User: The target is endoribonuclease YbeY from a candidate division WOR-3 bacterium.

Target sequence: MKIRVIEYGKVKLSPTFKKRIKNLLESLLRKENHRLEELNVIFTTDNRVKRINKTFLGKNKPTDVLSFNLDAVGEIYISVDTARKKAKEYGFDAEYEMARYCIHGLLHIIGYDHKDKSKASLMEKKEEEYLALWRNS

Starting nanobody, numbered sequentially along the chain: EVQLVESGGGVVQPGGSLRLSCAASGSLSDVFRMAWYRQAPGKQRELVALITKFGGTSSADSVKGRFTISRVNAKDTVYLQMNSLRPEDTALYYCYMLDFTPTDVEDYWGQGTLVTVSS

Folding the sequences together gives this model.
């Protein structure tokens, strides 16, 4: 199983952040006992995320993060622009916000959703669990 | 202007096979997604299969296990291998490419290639 963290377009991430994301997502997959052959996490711009979202039928995800399970390949697309904007607006750490998007996206690939109150509560609990791992890594 | 050129369509008996191909007639910057769609008479166009820049693939349930999408890594060329063809696969098949240019995102559609499955 291979995890790639990819900067696409005019986006730059620190090497430390990329390593921490890889380690977090490996731990998440192991703890959830989920198998993927590959996971590609693409950090890119708002414009690119929006266009990918428009062209992918049947995948209704937030515009800040898109995730797809594609024949044993997981793909997660993250808007760095949105993460930085929200971090500035709400006083969040931008890397924390991007990690939250990655966790959210991977939980969707695994099969969690938030279509009703019960499912949403479980997914939120899982998100908090993995965000705690991020903070302690 | 970039144009997508499909080929490989034709008439085939049920159970037969066809291989569709599509290539860009000009230079694209960075093709992020390639796909095949189809439209049967009187029906809405539907996604048949897609392949991403990073190798992920997806196909419609109706063709899963019978159709395989692939791309040539060194060129902007996409294939659809169609096996165990059925009459309900009869449609006009369109190539689609999503290109990430340095400044924006462009999409391109082919004119279509007809596949007819009949005895």
């Amino acid at each position: 199983m291979k995890i790639r963290v990819i900067e696409y377009g005019k986006v730059k991430l620190s090497p430390t952040f990329k390593k921490r994301i890889k380690n977090l997502l490996e731990s998440l997959l192991r703890k959830e006992n989920h198998r993927l052959e590959e996971l590609n996490v693409i950090f890119t711009t708002d414009n690119r995320v929006k266009r990918i979202n428009k062209t992918f039928l049947g995948k209704n995800k937030p515009t800040d993060v898109l995730s797809f399970n594609l024949d044993a390949v997981g793909e997660i697309y993250i808007s760095v622009d949105t993460a930085r904007k929200k971090a500035k607006e709400y006083g969040f750490d931008a890397e924390y916000e991007m990690a939250r998007y990655c966790i959210h996206g991977l939980l969707h690939i695994i099969g969690y959703d938030h279509k009703d109150k019960s499912k949403a509560s479980l997914m939120e609990k899982k998100e908090e669990e993995y965000l705690a791992l991020w903070r302690n890594s | 202007e970039v144009q997508l050129v499909e080929s490989g369509g034709g008439v085939v008996q049920p159970g037969g096979s066809l291989r569709l191909s599509c290539a860009a007639s000009g230079s694209l910057s960075d093709v992020f997604r390639m796909a095949w769609y189809r439209q049967a008479p009187g029906k809405q166009r539907e996604l048949v299969a897609l392949i991403t820049k990073f190798g992920g693939t997806s196909s419609a349930d109706s063709v899963k296990g019978r159709f395989t999408i692939s791309r040539v890594n060194a060129k902007d060329t996409v294939y659809l291998q169609m096996n165990s063809l059925r009459p309900e696969d009869t449609a006009l098949y369109y190539c689609y490419m999503l290109d990430f240019t340095p400044t924006d995102v462009e999409d391109y559609w082919g004119q279509g290639t007809l596949v007819t499955v009949s005895s």

Reply: However plausible, the structures and binding effects described here are predictions, not measurements.

User: What does p.Lys53Arg/p.Phe100Asn/p.Pro102Thr do to the binder?

Reply: It is predicted to destabilize the complex greatly, so the starting design remains the parent, meaning the best so far. In the parent, binder Lys53 rests on target Tyr8, Phe100 lies against target Tyr8, Arg48 and Ile52, and Pro102 has no consistent partner. Losing the ring may matter, but the variant has no reliable pose to inspect.

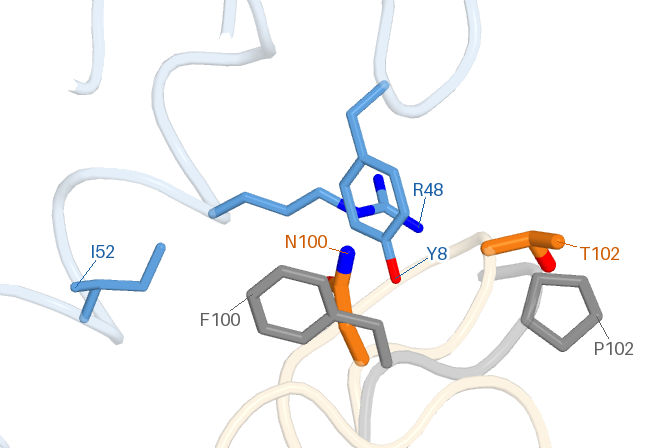
The p.Phe100Asn/p.Pro102Thr swaps are overlaid on the parent's pose near target Tyr8, Arg48 and Ile52, with old side chains gray, new ones orange and target residues blue. Dashes in these pictures mark polar contacts in a single prediction; the text goes by what most predictions agree on, which may be fewer bonds.

User: How about p.Phe32Lys/p.Thr57Tyr/p.Val105Glu?

Reply: This design scores far below the parent and cannot be placed with confidence. Originally, binder Phe32 meets target Tyr8, Ile52 and Tyr77, Thr57 hydrogen-bonds to target Asp71, and Val105 leans on target Arg51. Putting charges at two nonpolar contacts could be costly, though no swap is isolated.

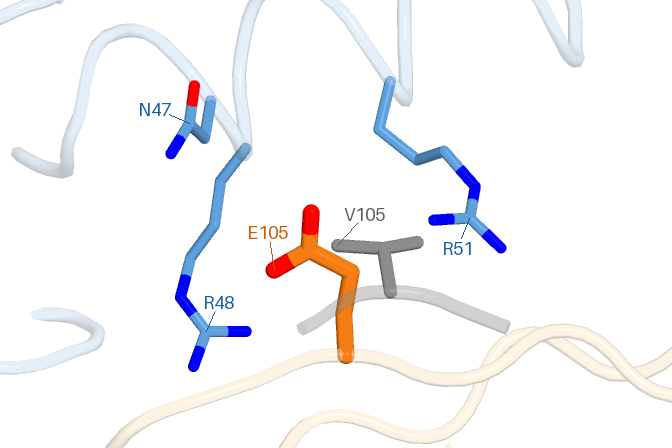
The p.Val105Glu swap appears beside target Asn47, Arg48 and Arg51.

User: What happens with p.Gly55Val?

Reply: It is computed to be strongly unfavorable. Binder Gly55, in CDR2, only grazes target Glu75, and the valine variant has no dependable pose. The contacts don't explain this; perhaps the loop needs glycine's small size or backbone freedom.

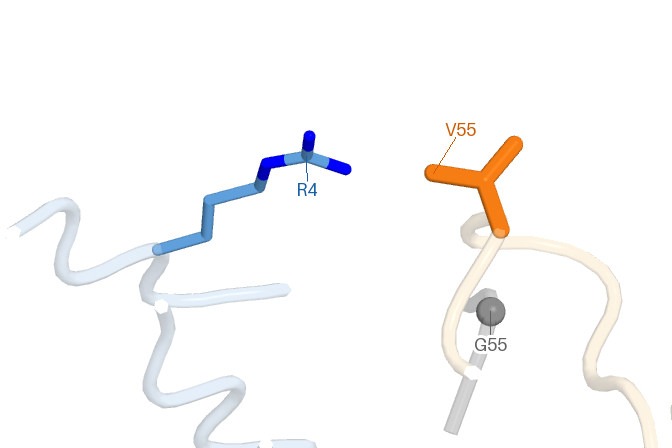
The p.Gly55Val swap is shown with target Arg4.

User: And p.Asp30Asn/p.Leu50Arg/p.Pro102Val?

Reply: Together they score far below the parent, leaving the binding mode uncertain. The parent's Asp30 hydrogen-bonds to target Tyr8, and its Leu50 sits against target Phe56. Arginine may suit that nonpolar patch poorly, but the other swaps could contribute.

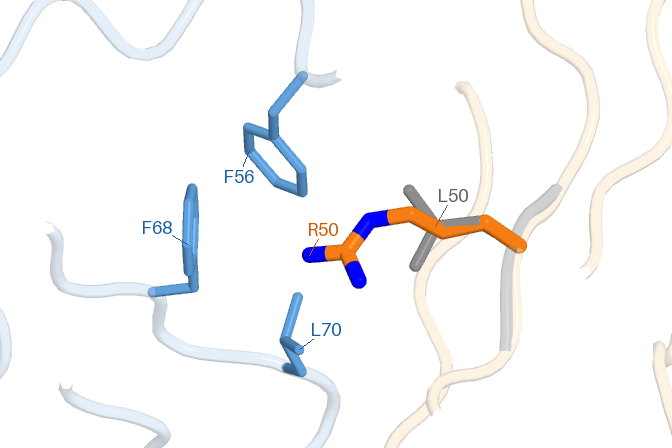
The p.Leu50Arg swap is overlaid on the parent's pose near target Phe56, Phe68 and Leu70.

User: What does p.Phe54Leu do?

Reply: This swap is predicted to destabilize the complex severely. The binder's Phe54 ring covers Ile6 and Ile42 on the target's strands, whereas leucine yields no trustworthy pose. Hydrophobicity alone seems insufficient here, and a broad, flat side chain may be needed.

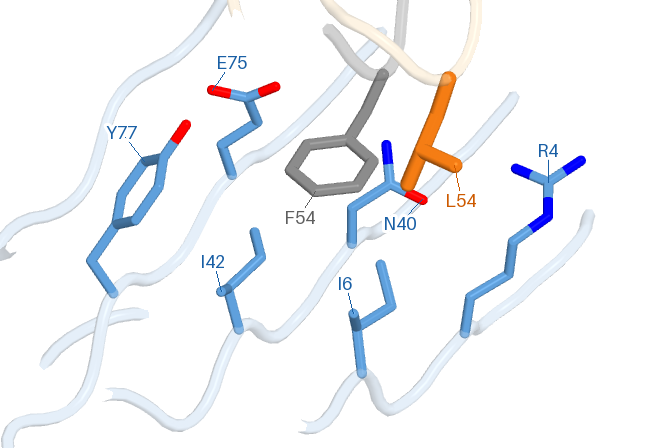
The p.Phe54Leu swap appears among target Arg4, Ile6, Asn40, Ile42, Glu75 and Tyr77.

User: How does p.Phe32Ile/p.Tyr96Phe/p.Thr101His fare?

Reply: It is computed to be highly unfavorable, with no clear placement. The binder gives up the Phe32 ring beside target Tyr8, the hydroxyl of Tyr96, a residue that skims target Thr55, and Thr101, whose backbone hydrogen-bonds to target Arg48. Their separate effects are unresolved.

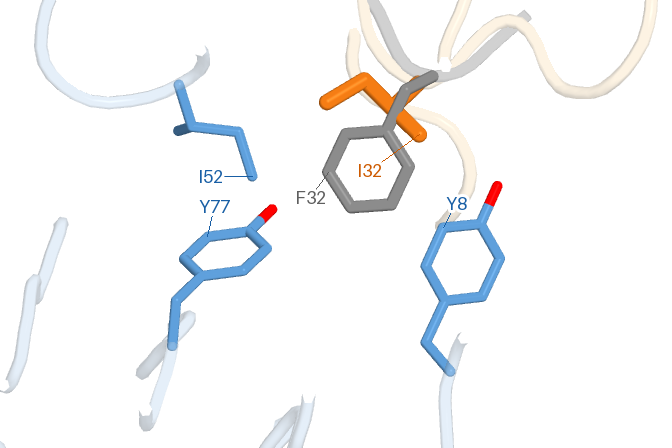
The p.Phe32Ile swap is overlaid on the parent's pose with target Tyr8, Ile52 and Tyr77.

User: What about p.Phe54Tyr?

Reply: It scores below the parent. The binder shifts, and Tyr54 keeps target Ile6 but trades Ile42 for Arg4, Glu38 and Asn40. Binder Thr52 gains a hydrogen bond to target Glu38, while binder Asp30 and Phe32 lose target Tyr8. The hydroxyl may draw the ring toward polar neighbors at CDR1's expense.

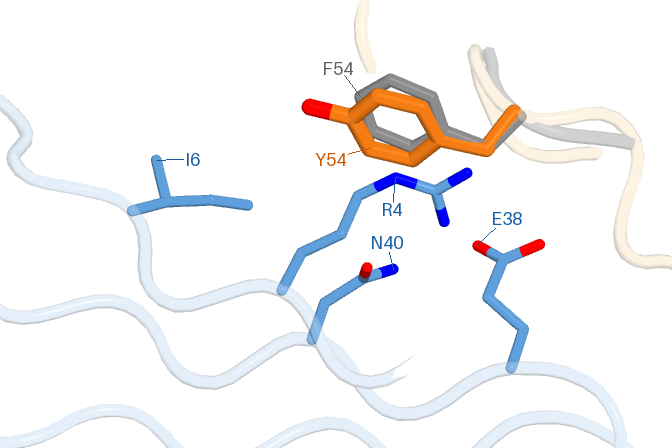
The p.Phe54Tyr swap is shown near target Arg4, Ile6, Glu38 and Asn40, with the old binder overlaid on the new pose.

User: And p.Ser59Phe/p.Leu98Phe/p.Asp107Phe?

Reply: This combination is predicted to stabilize the complex and becomes the parent. Binder Leu98 and Asp107, in CDR3, only brush the target's helix. Now Phe98 meets Ile52 on that helix, and Phe107 covers its Arg51, Thr55 and Phe56. Binder position 59 has no regular partner either way.

The pose also shifts, bringing binder Leu50 onto target Leu70 and taking binder Asp30 off target Tyr8. Fuller coverage of the helix plausibly helps, but no single swap can take the credit.

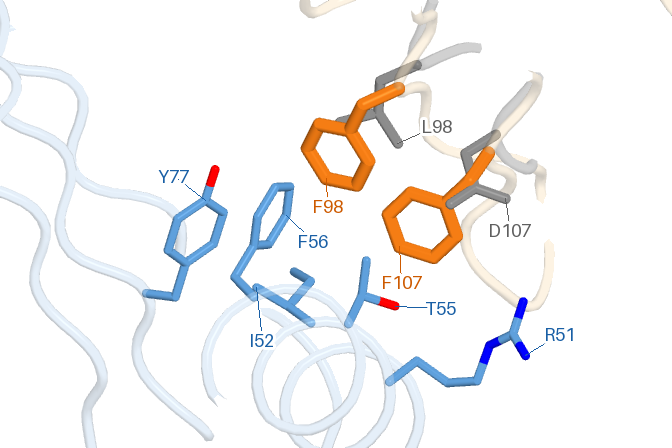
The p.Leu98Phe/p.Asp107Phe swaps appear with target Arg51, Ile52, Thr55 and Phe56, with the old binder overlaid on the new pose.

User: What comes of p.Tyr96Ile?

Reply: The design scores far below its new parent. There, binder Tyr96 rests against target Phe56, while isoleucine gives no credible pose. A shorter, branched side chain probably cannot reproduce that aromatic contact.

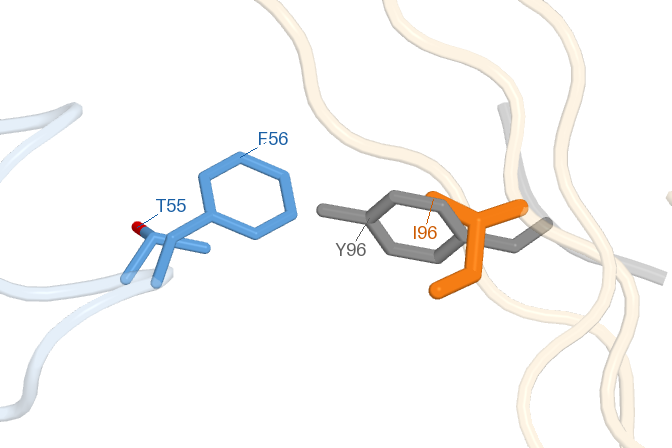
The p.Tyr96Ile swap is drawn beside target Thr55 and Phe56.

User: How about p.Arg33Asp/p.Phe54Arg/p.Phe100Tyr?

Reply: The set is computed to be very unfavorable, and its pose is unresolved. Binder Arg33 forms a salt bridge with target Glu75, which aspartate would be expected to repel. Arginine at binder position 54 could likewise repel target Arg4, and Tyr100 adds a hydroxyl near target Ile42 and Ile52. Any of these might contribute.

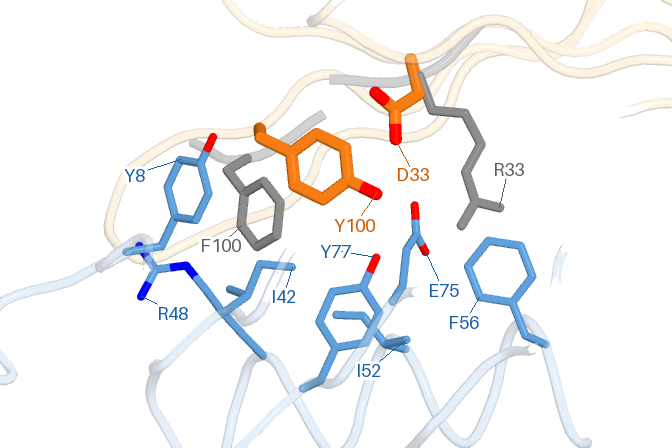
The p.Arg33Asp/p.Phe100Tyr swaps are overlaid on the parent's pose near target Tyr8, Ile42, Ile52 and Glu75.

User: What does p.Thr101Asp/p.Val105Trp/p.Phe107Tyr do?

Reply: It is predicted to destabilize the complex sharply. All three parent residues engage the target's helix, with Val105 nestled among target Arg48, Arg51 and Ile52. Tryptophan may be too bulky there, though without a reliable pose or separate swaps that remains a guess.

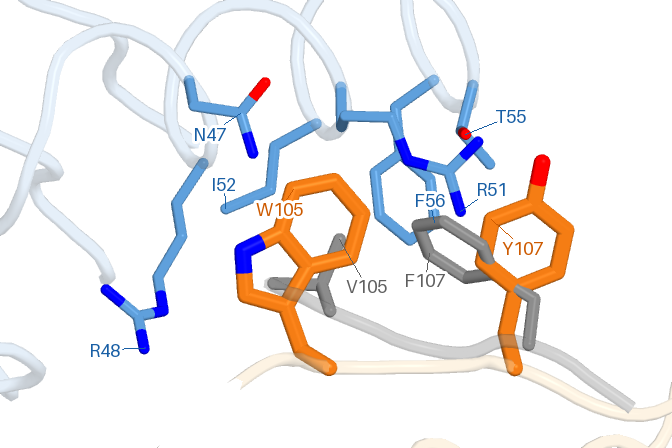
The p.Val105Trp/p.Phe107Tyr swaps are overlaid on the parent's pose along target Arg48, Arg51, Ile52, Thr55 and Phe56.

User: And p.Phe100Met?

Reply: It scores about level with the parent and is not carried forward. Methionine keeps target Tyr8 and Ile42 but lets go of Arg48 and Ile52. Elsewhere, binder Ser58 gains hydrogen bonds to the target backbone at Ala72 and Val73, while binder Phe32 changes partners. A flexible nonpolar side chain apparently can stand in for the ring.

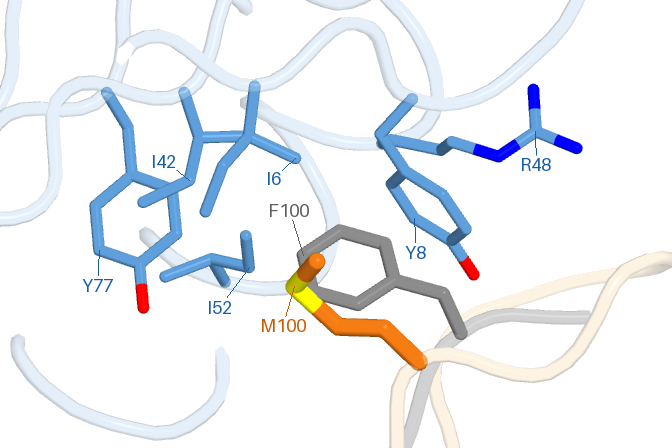
The p.Phe100Met swap appears among target Tyr8, Ile42, Arg48 and Ile52.

User: What happens with p.Phe32Ser/p.Ser58Phe/p.Asp104Gly?

Reply: This design is computed to be strongly unfavorable and has no convincing pose. It removes the binder's Phe32 ring from target Tyr8 and Ile42, adds bulk where Ser58 hydrogen-bonds to the backbone of target Leu70, and deletes Asp104's salt bridge with target Arg51. Each is a plausible cost.

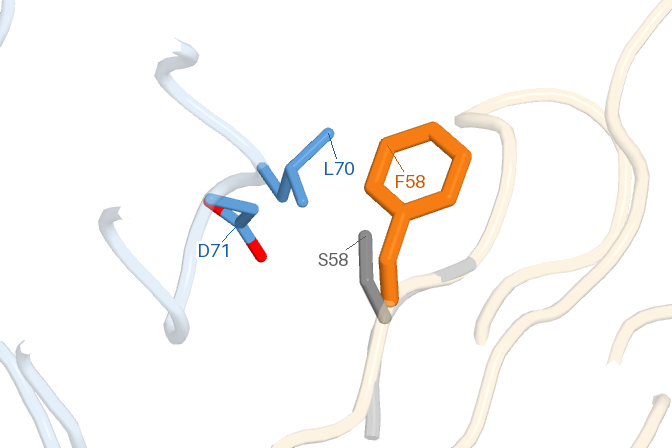
The p.Ser58Phe swap is overlaid on the parent's pose beside target Leu70 and Asp71.

User: How does p.Phe54Trp fare?

Reply: It scores above the parent and takes its place. Like phenylalanine, tryptophan lies on target Arg4, Ile6 and Asn40. Binder Phe32 picks up target Tyr77, while binder Lys53 loses a hydrogen bond to target Tyr8. The broader ring may cover the strands better, offering the flat face leucine lacks without tyrosine's hydroxyl.

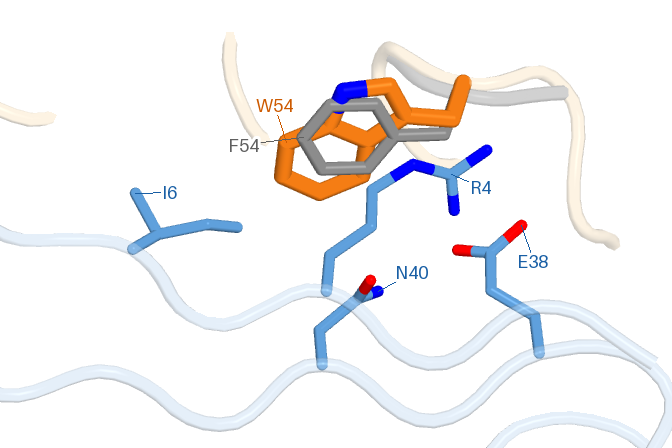
The p.Phe54Trp swap is shown with target Arg4, Ile6, Glu38 and Asn40.

User: What about p.Ser58Gly?

Reply: The swap is computed to be favorable, so this design becomes the parent. Serine's hydrogen bond to the backbone of target Leu70 disappears, and glycine makes only glancing contact. However, binder framework residue Leu47 now reaches target Phe68 and Leu70, and binder Arg33 hydrogen-bonds to target Tyr77. Removing the side chain may let this face settle closer, outweighing lost contacts such as binder Phe107 with target Phe56.

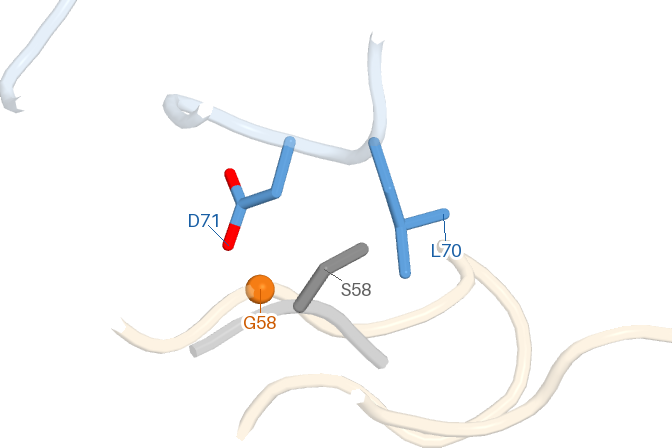
The p.Ser58Gly swap appears beside target Leu70 and Asp71.

User: What does p.Phe100Tyr do by itself?

Reply: It is predicted to destabilize the complex greatly. The ring keeps target Tyr8, Ile42 and Tyr77 but leaves Arg48 and Ile52. The backbones of binder Thr101 and Asp104 also switch their hydrogen bonds from target Arg48 to Tyr8. Since methionine loses the same two packing partners without a clear penalty, the likelier problem is the hydroxyl and the accompanying CDR3 rearrangement.

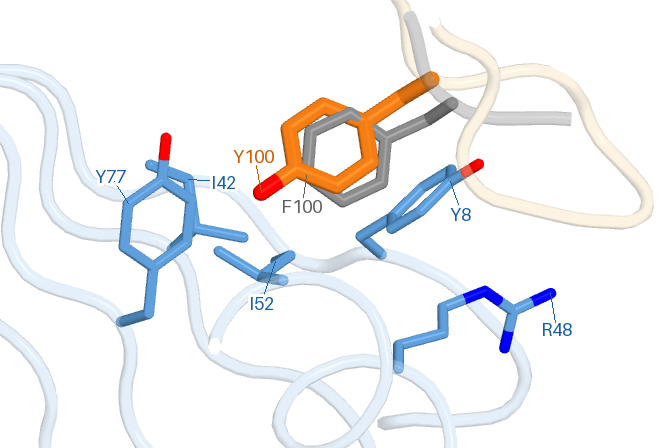
The p.Phe100Tyr swap is drawn among target Tyr8, Ile42, Arg48, Ile52 and Tyr77.

User: And p.Leu50Thr?

Reply: This one scores below the parent. Binder Leu50 spans target Phe68, Leu70 and Val73, whereas threonine reaches only Leu70. Binder Leu47 also loses target Phe68. A smaller, more polar residue probably underfills this hydrophobic patch.

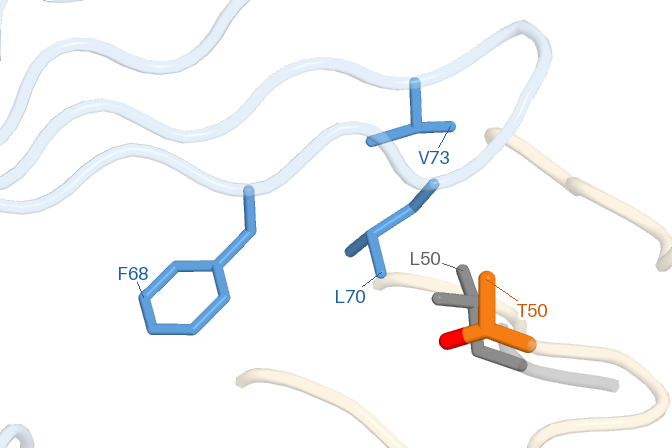
The p.Leu50Thr swap is shown with target Phe68, Leu70 and Val73.

User: How about p.Leu50Ile?

Reply: It is computed to be roughly neutral, and the parent stays. Isoleucine retains target Phe68, Leu70 and Val73, suggesting that nonpolar bulk matters more here than branching.

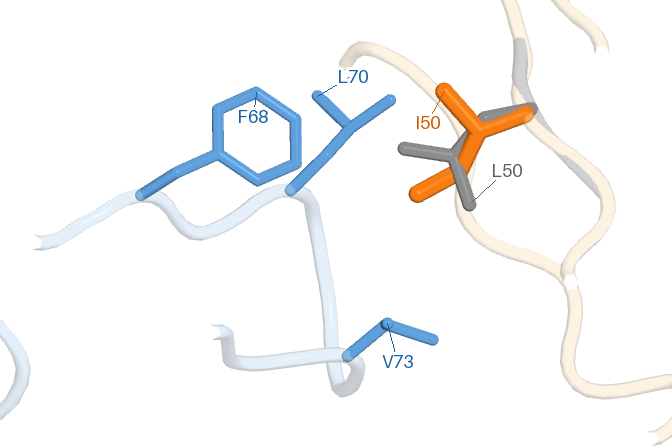
The p.Leu50Ile swap appears beside target Phe68, Leu70 and Val73.

User: Which design is best overall?

Reply: The one carrying p.Phe54Trp/p.Ser58Gly/p.Ser59Phe/p.Leu98Phe/p.Asp107Phe. It scores far above the start, and its interface is predicted with confidence.

Its sequence: EVQLVESGGGVVQPGGSLRLSCAASGSLSDVFRMAWYRQAPGKQRELVALITKWGGTGFADSVKGRFTISRVNAKDTVYLQMNSLRPEDTALYYCYMFDFTPTDVEFYWGQGTLVTVSS

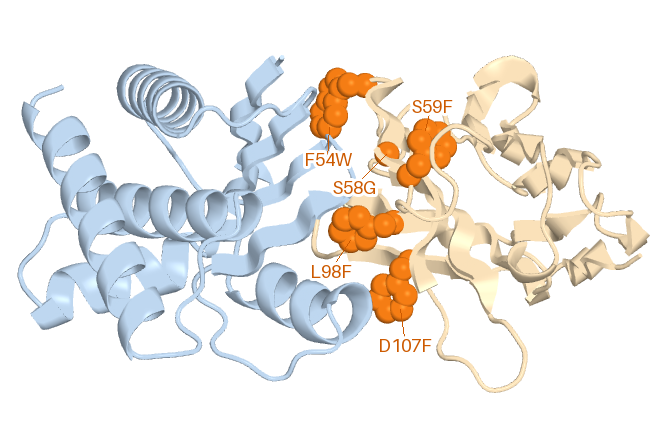
The whole final complex shows the target in pale blue and the binder in pale orange, with side chains that differ from the start as orange spheres.

User: What does this target want from a binder?

Reply: The predictions favor nonpolar coverage of both its strands and its helix. Against the strands, they prefer tryptophan at binder position 54 and leucine or isoleucine at 50, with Leu47 alongside and glycines at 55 and 58. Toward the helix, they favor binder Tyr96 and a hydrophobic side chain at 100, either phenylalanine or, in an earlier parent, methionine. Binder Phe98 and Phe107 are supported only as a group with Phe59.

The modelled interface also uses binder Phe32 and Val105, plus salt bridges from binder Arg33 to target Glu75 and from binder Asp104 to target Arg51. Keeping these looks prudent, although none is swapped alone.

The predictions argue against tyrosine at binder positions 54 and 100, leucine at 54, isoleucine at 96, valine at 55 and threonine at 50.